# Antibody substitutions against a resolvase HTH domain-containing protein

The target is a resolvase HTH domain-containing protein from Lactobacillaceae.

Target sequence: MPVISNNMAKAIKRQRGELNLKVSDLAEQTNLSRFTLYRVLNGTGEYVTDKTYNALNEWLYQKL

Starting antibody Fv, with its heavy (HC) and light (LC) chains each numbered sequentially: VH: QVQLVQSGAEVKKPGASVKVSCKASGYTEDDLGTHWVRQAPGQGLEWVGWIADGGGKPFYAQKFRGRVTMTRDTSISTAYMELSRLRSDDTAVYYCARSNIELKGLAFDYWGRGTLVTVSS VL: QAVLTQPPSVSGAPGQRVTISCTGSSSNIGAGNYVHWYQQLPGTAPKLLIYGNNKRLSGVPDRFSGSKSGTSASLAITGLQAEDEADYYCQSRASNRRDPVFGGGTQLTVL

Predicted starting complex, target first:
Amino acid sequence: MPVISNNMAKAIKRQRGELNLKVSDLAEQTNLSRFTLYRVLNGTGEYVTDKTYNALNEWLYQKL
Amino acid sequence: QVQLVQSGAEVKKPGASVKVSCKASGYTEDDLGTHWVRQAPGQGLEWVGWIADGGGKPFYAQKFRGRVTMTRDTSISTAYMELSRLRSDDTAVYYCARSNIELKGLAFDYWGRGTLVTVSS
Amino acid sequence: QAVLTQPPSVSGAPGQRVTISCTGSSSNIGAGNYVHWYQQLPGTAPKLLIYGNNKRLSGVPDRFSGSKSGTSASLAITGLQAEDEADYYCQSRASNRRDPVFGGGTQLTVL
Repeated sequence: MPVISNNMAKAIKRQRGELNLKVSDLAEQTNLSRFTLYRVLNGTGEYVTDKTYNALNEWLYQKL
Repeated sequence: QVQLVQSGAEVKKPGASVKVSCKASGYTEDDLGTHWVRQAPGQGLEWVGWIADGGGKPFYAQKFRGRVTMTRDTSISTAYMELSRLRSDDTAVYYCARSNIELKGLAFDYWGRGTLVTVSS
Repeated sequence: QAVLTQPPSVSGAPGQRVTISCTGSSSNIGAGNYVHWYQQLPGTAPKLLIYGNNKRLSGVPDRFSGSKSGTSASLAITGLQAEDEADYYCQSRASNRRDPVFGGGTQLTVL
């Protein structure tokens, strides 16, 4: 199971803030639940499914 | 200090494949991943693609889709780029590079020394 | 043609100021994408100098500066020194694909 690193979570939080997105907006853009996103964004070193990792990775690539 | 150590120069014939490695040292596996950039002799820089540290879906430049495969072995902190069906115009130095999370807009702050791939008959 | 256009060469005498332009379009630089600048000495890998349009990487002398306006960006080098003789590349991203794109490069000669 892949890990959302501290640096990756920080990058997601920063980019969401810069785009002025609510967590619900991020959920819509990534096709992930808000529950999953709160866990990833509030946690440290969270283990996630391949689907979740790929969705967040693609979102970050597109928005950086 | 992060260092990216690449595999040695390769000489290949047209139609063959090449696999270049890039080993990272002096850092943890929590950066944004490895990019590949090539430079033909006397030419400019050309982005080839990217693979994230977690081994997710790689992203390839359109020009290389169908011929390039990027993979990782996280146990040895190494990324790979394989290019198939080589032609003479694939002769280039192939660099690996890293994009630090703290930089804006996907800037490449660390580079390997490059791997010369020569394709000649 | 390169998506980002740079002059093929520029030159200056030691102590002088030179600028290197990077001209894009409304679909990249003009869409608000950041511009980064790299120095490449002969036989070596590129080295990041400027990121995020105008921010110097730690250890880069303050005689290097970057700017962006409209669809173009510029790298300025003041107090030109012999070791500044190198190739310089701008880099940004294409708006609709987000792939990194490099300018064609500029060969700086120090006279």

All structures and binding outcomes here are computed predictions, not measurements.

## Trial 1: HC E102T

Modeling suggests that, upon HC E102T, the binder retains its affinity. In CDR-H3, Glu102 forms a salt bridge with target Lys10, whereas threonine rests against target Asn7. The bridge seems dispensable here, perhaps because the new packing compensates. The starting design remains the best so far.

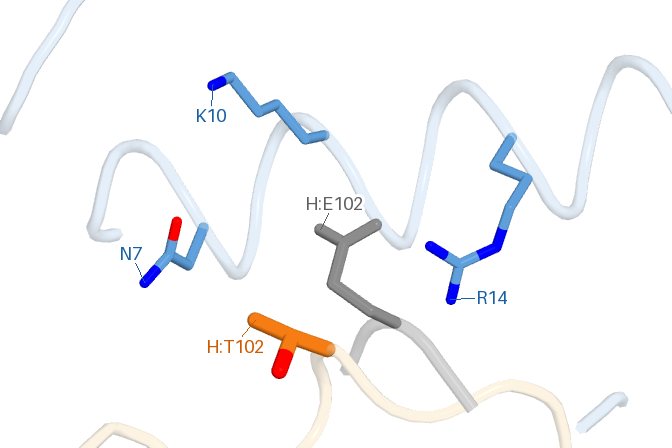
HC E102T near target Asn7, Lys10 and Arg14, with the old side chain gray, the new one orange and target residues blue. In every panel, a dashed line is a polar contact in that particular model; the discussion ignores those that don't recur across predictions.

## Trial 2: HC G105F

Here's the takeaway for HC G105F: predicted binding holds steady. This CDR-H3 position only grazes target Leu64 as either glycine or phenylalanine. The ring apparently fits without finding a useful partner, and Gly105 stays.

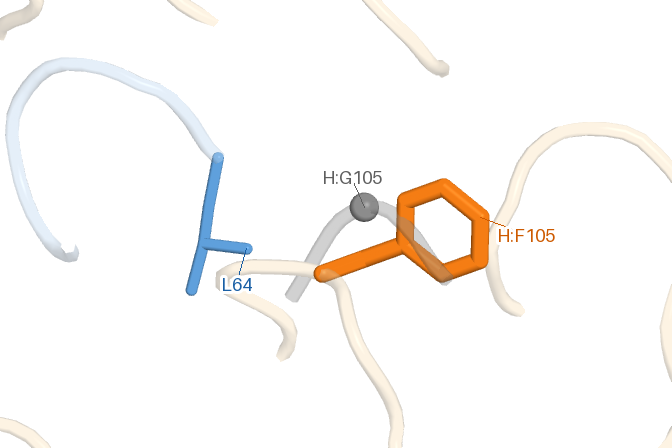
HC G105F beside target Leu64.

## Trial 3: HC D31S

Our model suggests that HC D31S enhances recognition of the target. Asp31 in CDR-H1 has no consistent target contact, while serine brushes target Asn7, and HC Lys57 gains a backbone hydrogen bond to target Asn57. Removing an unpaired charge may make this edge of the interface easier to bury. The substitution is carried forward.

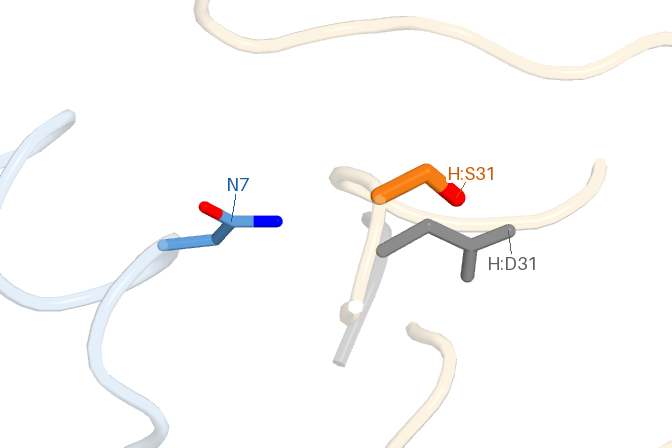
HC D31S beside target Asn7.

## Trial 4: LC R93N

With LC R93N, the predicted affinity falls. Arg93 in CDR-L3 hydrogen-bonds to the backbone of target Tyr61; asparagine loses that bond and merely skims target Leu64. It is probably too short to reach the same backbone, so Arg93 stays.

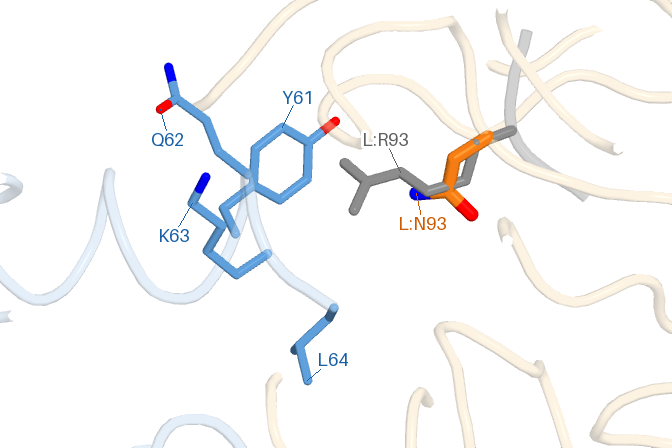
LC R93N with target Tyr61, Gln62, Lys63 and Leu64.

## Trial 5: HC K57S

The HC K57S variant is predicted to bind about as well as the best design so far. Lys57 in CDR-H2 makes backbone hydrogen bonds to target Asn54 and Asn57, while serine only brushes Asn54. Packing is redistributed elsewhere, with HC Leu32 meeting target Leu60 and HC His35 meeting target Tyr61, which may offset the loss. Lys57 is retained.

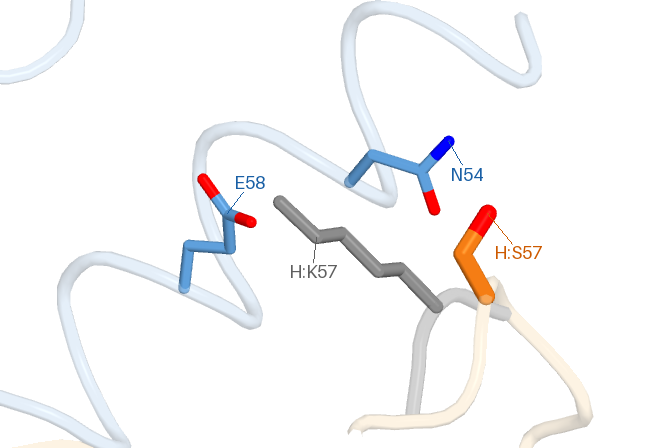
HC K57S with target Asn54 and Glu58.

## Trial 6: LC R97D

Modeling suggests that the binder keeps its affinity after LC R97D. Neither arginine nor aspartate at this CDR-L3 position engages the target consistently in this design, which probably explains why reversing the charge matters so little. The substitution is not adopted.

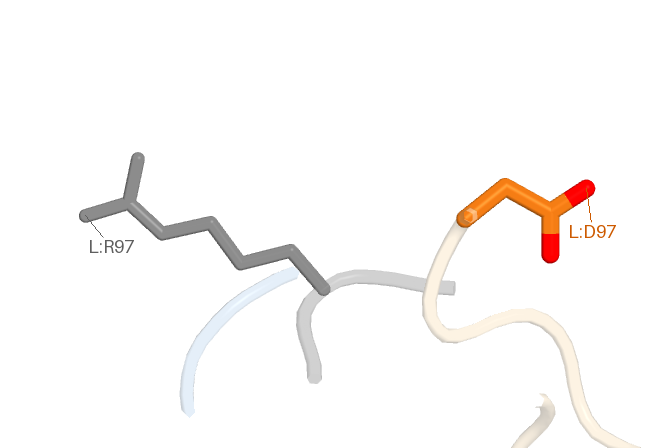
LC R97D, with the old binder superimposed on the new pose and no target residue near enough to draw.

## Trial 7: HC I101V

The takeaway for HC I101V is that predicted binding improves. Both residues at this CDR-H3 position lie against target Lys10 and Ala11. Elsewhere, HC Gly55 gains a backbone hydrogen bond to target Tyr53, and LC Tyr34 settles against target Glu18. Valine, one carbon smaller, may preserve the nonpolar contact while letting other loops approach. It is carried forward.

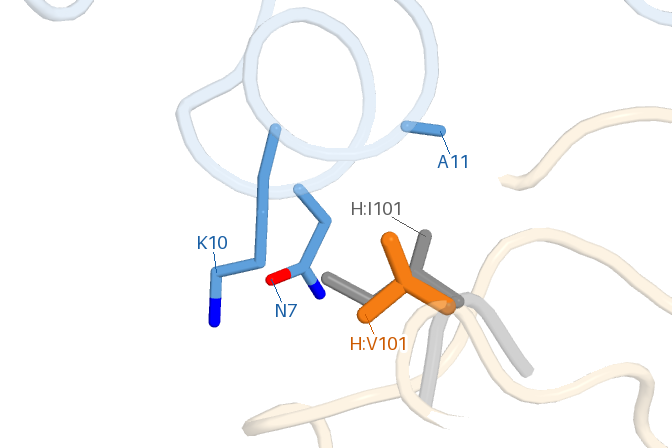
HC I101V with target Asn7, Lys10 and Ala11.

## Trial 8: HC A52Y

Our model suggests that HC A52Y hinders recognition. Ala52 in CDR-H2 lightly touches target Tyr53 and Asn57, whereas tyrosine presses against target Asn57 and Leu60. More contact need not mean a better fit: the ring may crowd a space suited to a methyl group. Ala52 stays.

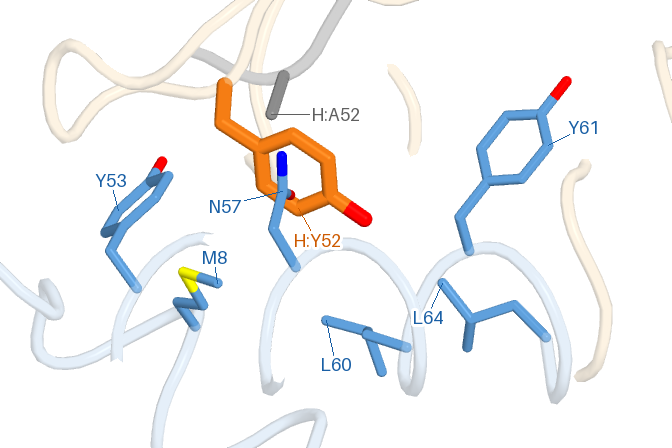
HC A52Y among target residues including Tyr53, Asn57, Leu60 and Tyr61.

## Trial 9: HC T28Q/E29T/F59V

With HC T28Q/E29T/F59V, the computed affinity falls sharply. In CDR-H1, Thr28 grazes target Asn7 and Glu29 makes a backbone hydrogen bond to it. In CDR-H2, Phe59 lies across target Asn57, Glu58 and Tyr61. None of the replacements holds a steady contact. The binder shifts, and HC Asp30 gains hydrogen bonds to target Ser5 and Asn7, apparently too little compensation. No single substitution can be blamed, and the set is dropped.

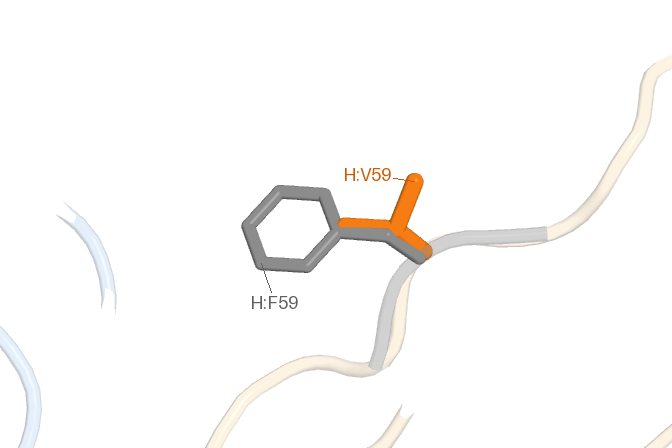
HC F59V, with the old binder superimposed on the new pose and no target residue near enough to draw.

## Trial 10: HC F59Y

The HC F59Y variant is expected to bind far less avidly than the best design so far. Tyrosine keeps phenylalanine's packing against target Glu58 and Tyr61 but loses that against Asn57. Its hydroxyl may be awkward to accommodate, though the contacts do not explain so large a drop. Phe59 stays.

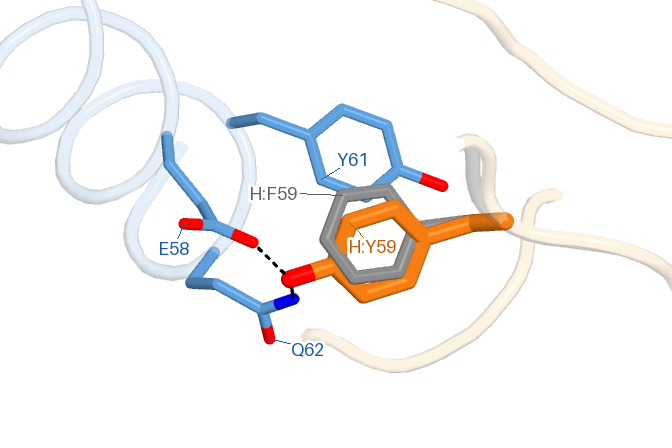
HC F59Y with target Glu58, Tyr61 and Gln62, the old binder superimposed on the new pose.

## Trial 11: HC G56L

Modeling suggests that, upon HC G56L, affinity is maintained. Gly56 in CDR-H2 skims target Tyr53 and Asn54, while leucine reaches across target Pro2, Asp50 and Tyr53. The backbone hydrogen bond to Tyr53 passes from HC Gly55 to HC Gly54. The extra packing may only balance the loss of glycine's backbone freedom, and leucine is not adopted.

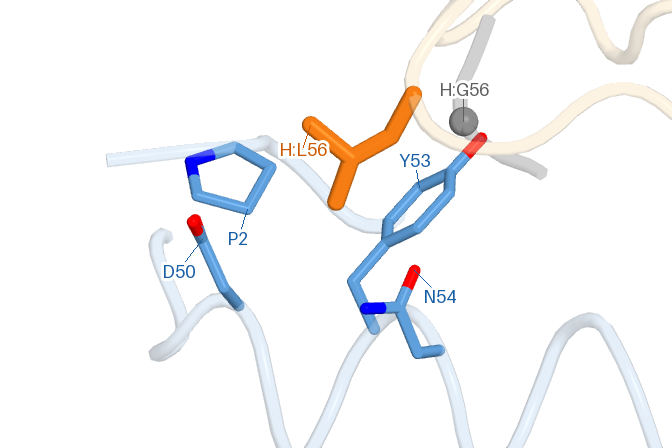
HC G56L with target Pro2, Asp50, Tyr53 and Asn54.

## Trial 12: LC Y34P

Here's the takeaway for LC Y34P: predicted binding deteriorates. Tyr34 in CDR-L1 both hydrogen-bonds to target Glu18 and rests against it. Proline does neither and may also distort the loop. A new salt bridge from HC Lys104 to the same glutamate seems an inadequate replacement, and Tyr34 stays.

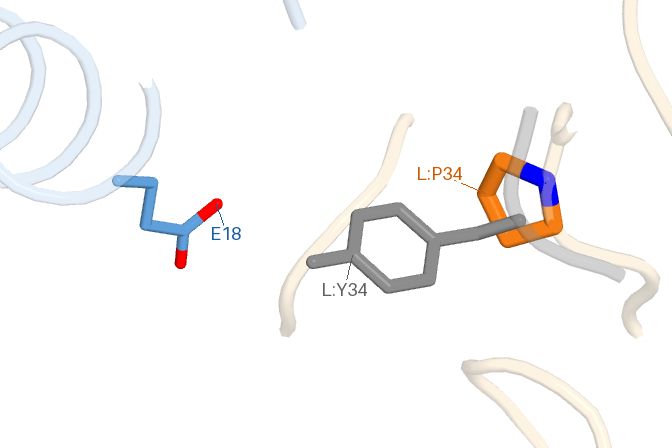
LC Y34P beside target Glu18.

## Trial 13: HC V101Y

Our model suggests that HC V101Y impairs recognition. Valine sits against target Lys10 and Ala11; tyrosine spreads over target Asn7, Met8, Ala11 and Leu60 and hydrogen-bonds to the Met8 backbone. The binder shifts, separating HC Leu32 from target Ala11 and HC Trp47 from target Tyr61. As with isoleucine, extra bulk here may interfere with seating the rest of the antibody. Val101 stays.

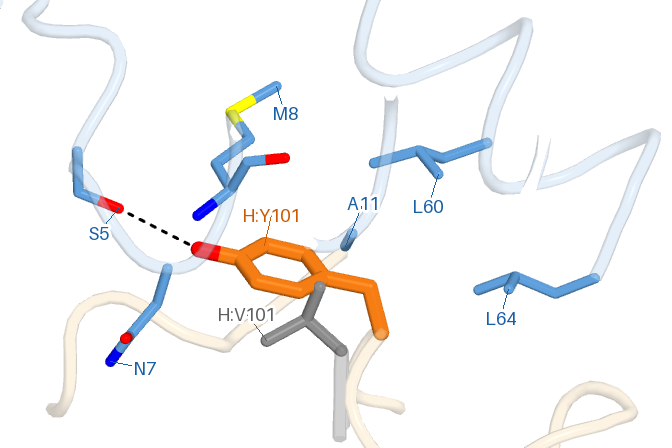
HC V101Y with target residues including Asn7, Met8, Ala11 and Leu60, the old binder superimposed on the new pose.

## Trial 14: HC G105Y

With HC G105Y, the expected affinity falls. Like glycine, tyrosine only grazes target Leu64, but among other rearrangements HC Glu102 loses a salt bridge to target Arg14 and HC Leu32 leaves target Ala11. Since phenylalanine is tolerated in the starting design, size alone is an unlikely cause; the hydroxyl or the intervening substitutions may matter. Gly105 stays.

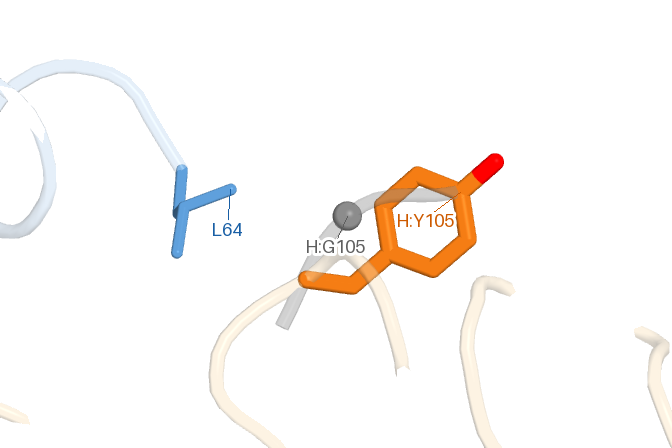
HC G105Y beside target Leu64.

## Trial 15: HC G55N/F59V and LC R98K

The variant combining HC G55N/F59V and LC R98K is predicted to bind more avidly than the best design so far. In CDR-H2, Asn55 trades glycine's backbone hydrogen bond to target Tyr53 for one to target Asn54, against which it also packs. HC Val59 gives up phenylalanine's broad contact and just brushes target Tyr61. In CDR-L3, Lys98 loses arginine's hold on target Gln62 and Leu64.

The binder shifts, and HC Asp30 hydrogen-bonds to target Ser5 and Asn7. Those bonds and HC F59V also appear in trial 9, with the opposite outcome, so their value seems to depend on context. Credit belongs to the whole set, which is carried forward.

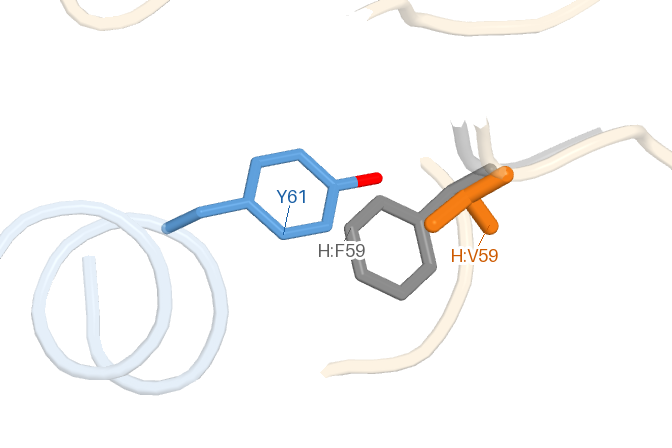
HC F59V beside target Tyr61, the old binder superimposed on the new pose.

## Trial 16: HC H35I/N55G/E102Q

Modeling suggests that, upon HC H35I/N55G/E102Q, the binder loses much of its affinity. Ile35 in CDR-H1 lacks histidine's packing against target Tyr61, and HC Gly55 lets go of target Asn54. HC Gln102 still touches target Asn7 but without glutamate's hydrogen bond. The salt bridge between HC Lys57 and target Glu58 also disappears. These losses plausibly add up, though their shares are unknown. The set is dropped.

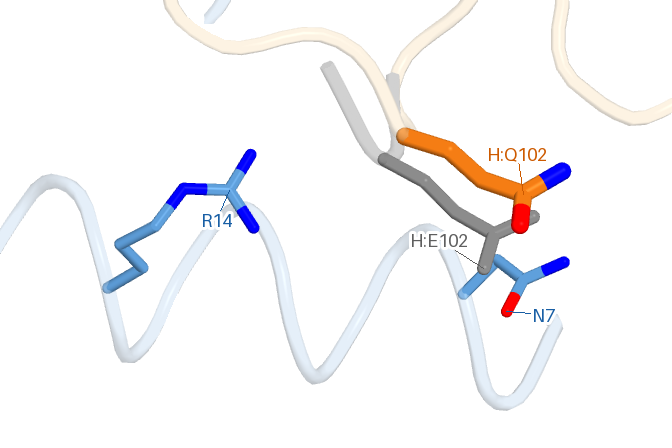
HC E102Q with target Asn7 and Arg14.

## Trial 17: HC N55G/V101I/K104R

The takeaway for HC N55G/V101I/K104R is that predicted binding deteriorates greatly. HC Gly55 again releases target Asn54. HC Ile101 keeps valine's contacts with target Asn7 and Arg14 but swaps Ala11 for Met8. In CDR-H3, where Lys104 only grazes target Arg14, arginine forms a salt bridge with target Glu18 while bringing its positive charge close to Arg14. Repulsion, bulk and the lost Asn54 contact could each contribute. The set is dropped.

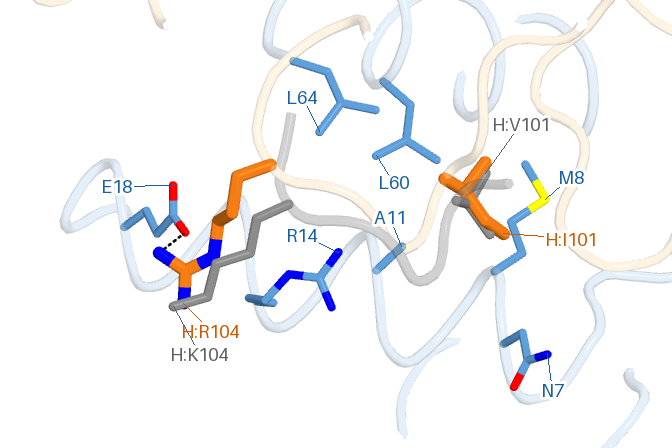
HC V101I/K104R with target residues including Asn7, Met8, Ala11, Arg14 and Glu18.

## The final design

The overall best comes from trial 15. It carries HC D31S/G55N/F59V/I101V and LC R98K, has a confidently modeled interface, and is predicted to bind far better than the start.

Final sequence: VH: QVQLVQSGAEVKKPGASVKVSCKASGYTEDSLGTHWVRQAPGQGLEWVGWIADGNGKPVYAQKFRGRVTMTRDTSISTAYMELSRLRSDDTAVYYCARSNVELKGLAFDYWGRGTLVTVSS VL: QAVLTQPPSVSGAPGQRVTISCTGSSSNIGAGNYVHWYQQLPGTAPKLLIYGNNKRLSGVPDRFSGSKSGTSASLAITGLQAEDEADYYCQSRASNRKDPVFGGGTQLTVL

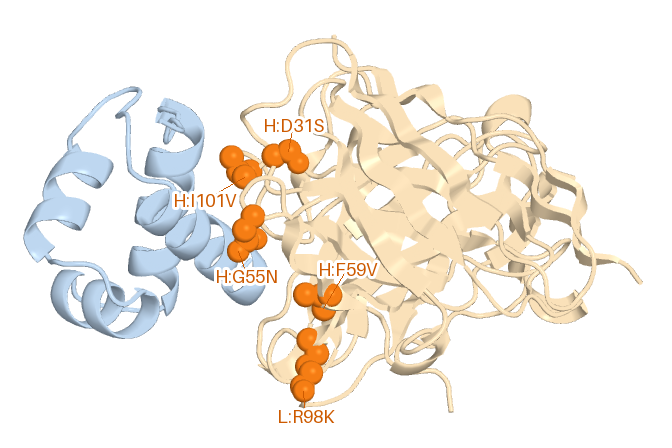
The final complex, with the target pale blue, the binder pale orange and side chains that differ from the start as orange spheres.

## What this target wants from a binder

The predictions favor nonpolar and aromatic packing around target Tyr61, supplied by HC Leu32, His35, Trp50 and Leu106. Polar contacts accompany it: a long hydrogen-bond donor, LC Arg93, reaches the target's C-terminal backbone, and LC Tyr34 bonds to target Glu18. Single substitutions support both of these polar residues.

On the side of target Asn7, the favored design offers hydrogen-bond acceptors at HC Asp30 and Glu102, a small neutral serine at HC 31 and a compact valine at HC 101. HC Asn55 engages target Asn54 and looks worth keeping, although it is only tested in combinations.

The predictions disfavor tyrosine at HC 52, 59, 101 and 105, and hint that positive charge close to target Arg14 is best avoided. They favor HC Val59 only alongside HC Asn55 and LC Lys98, so treat those residues as a set.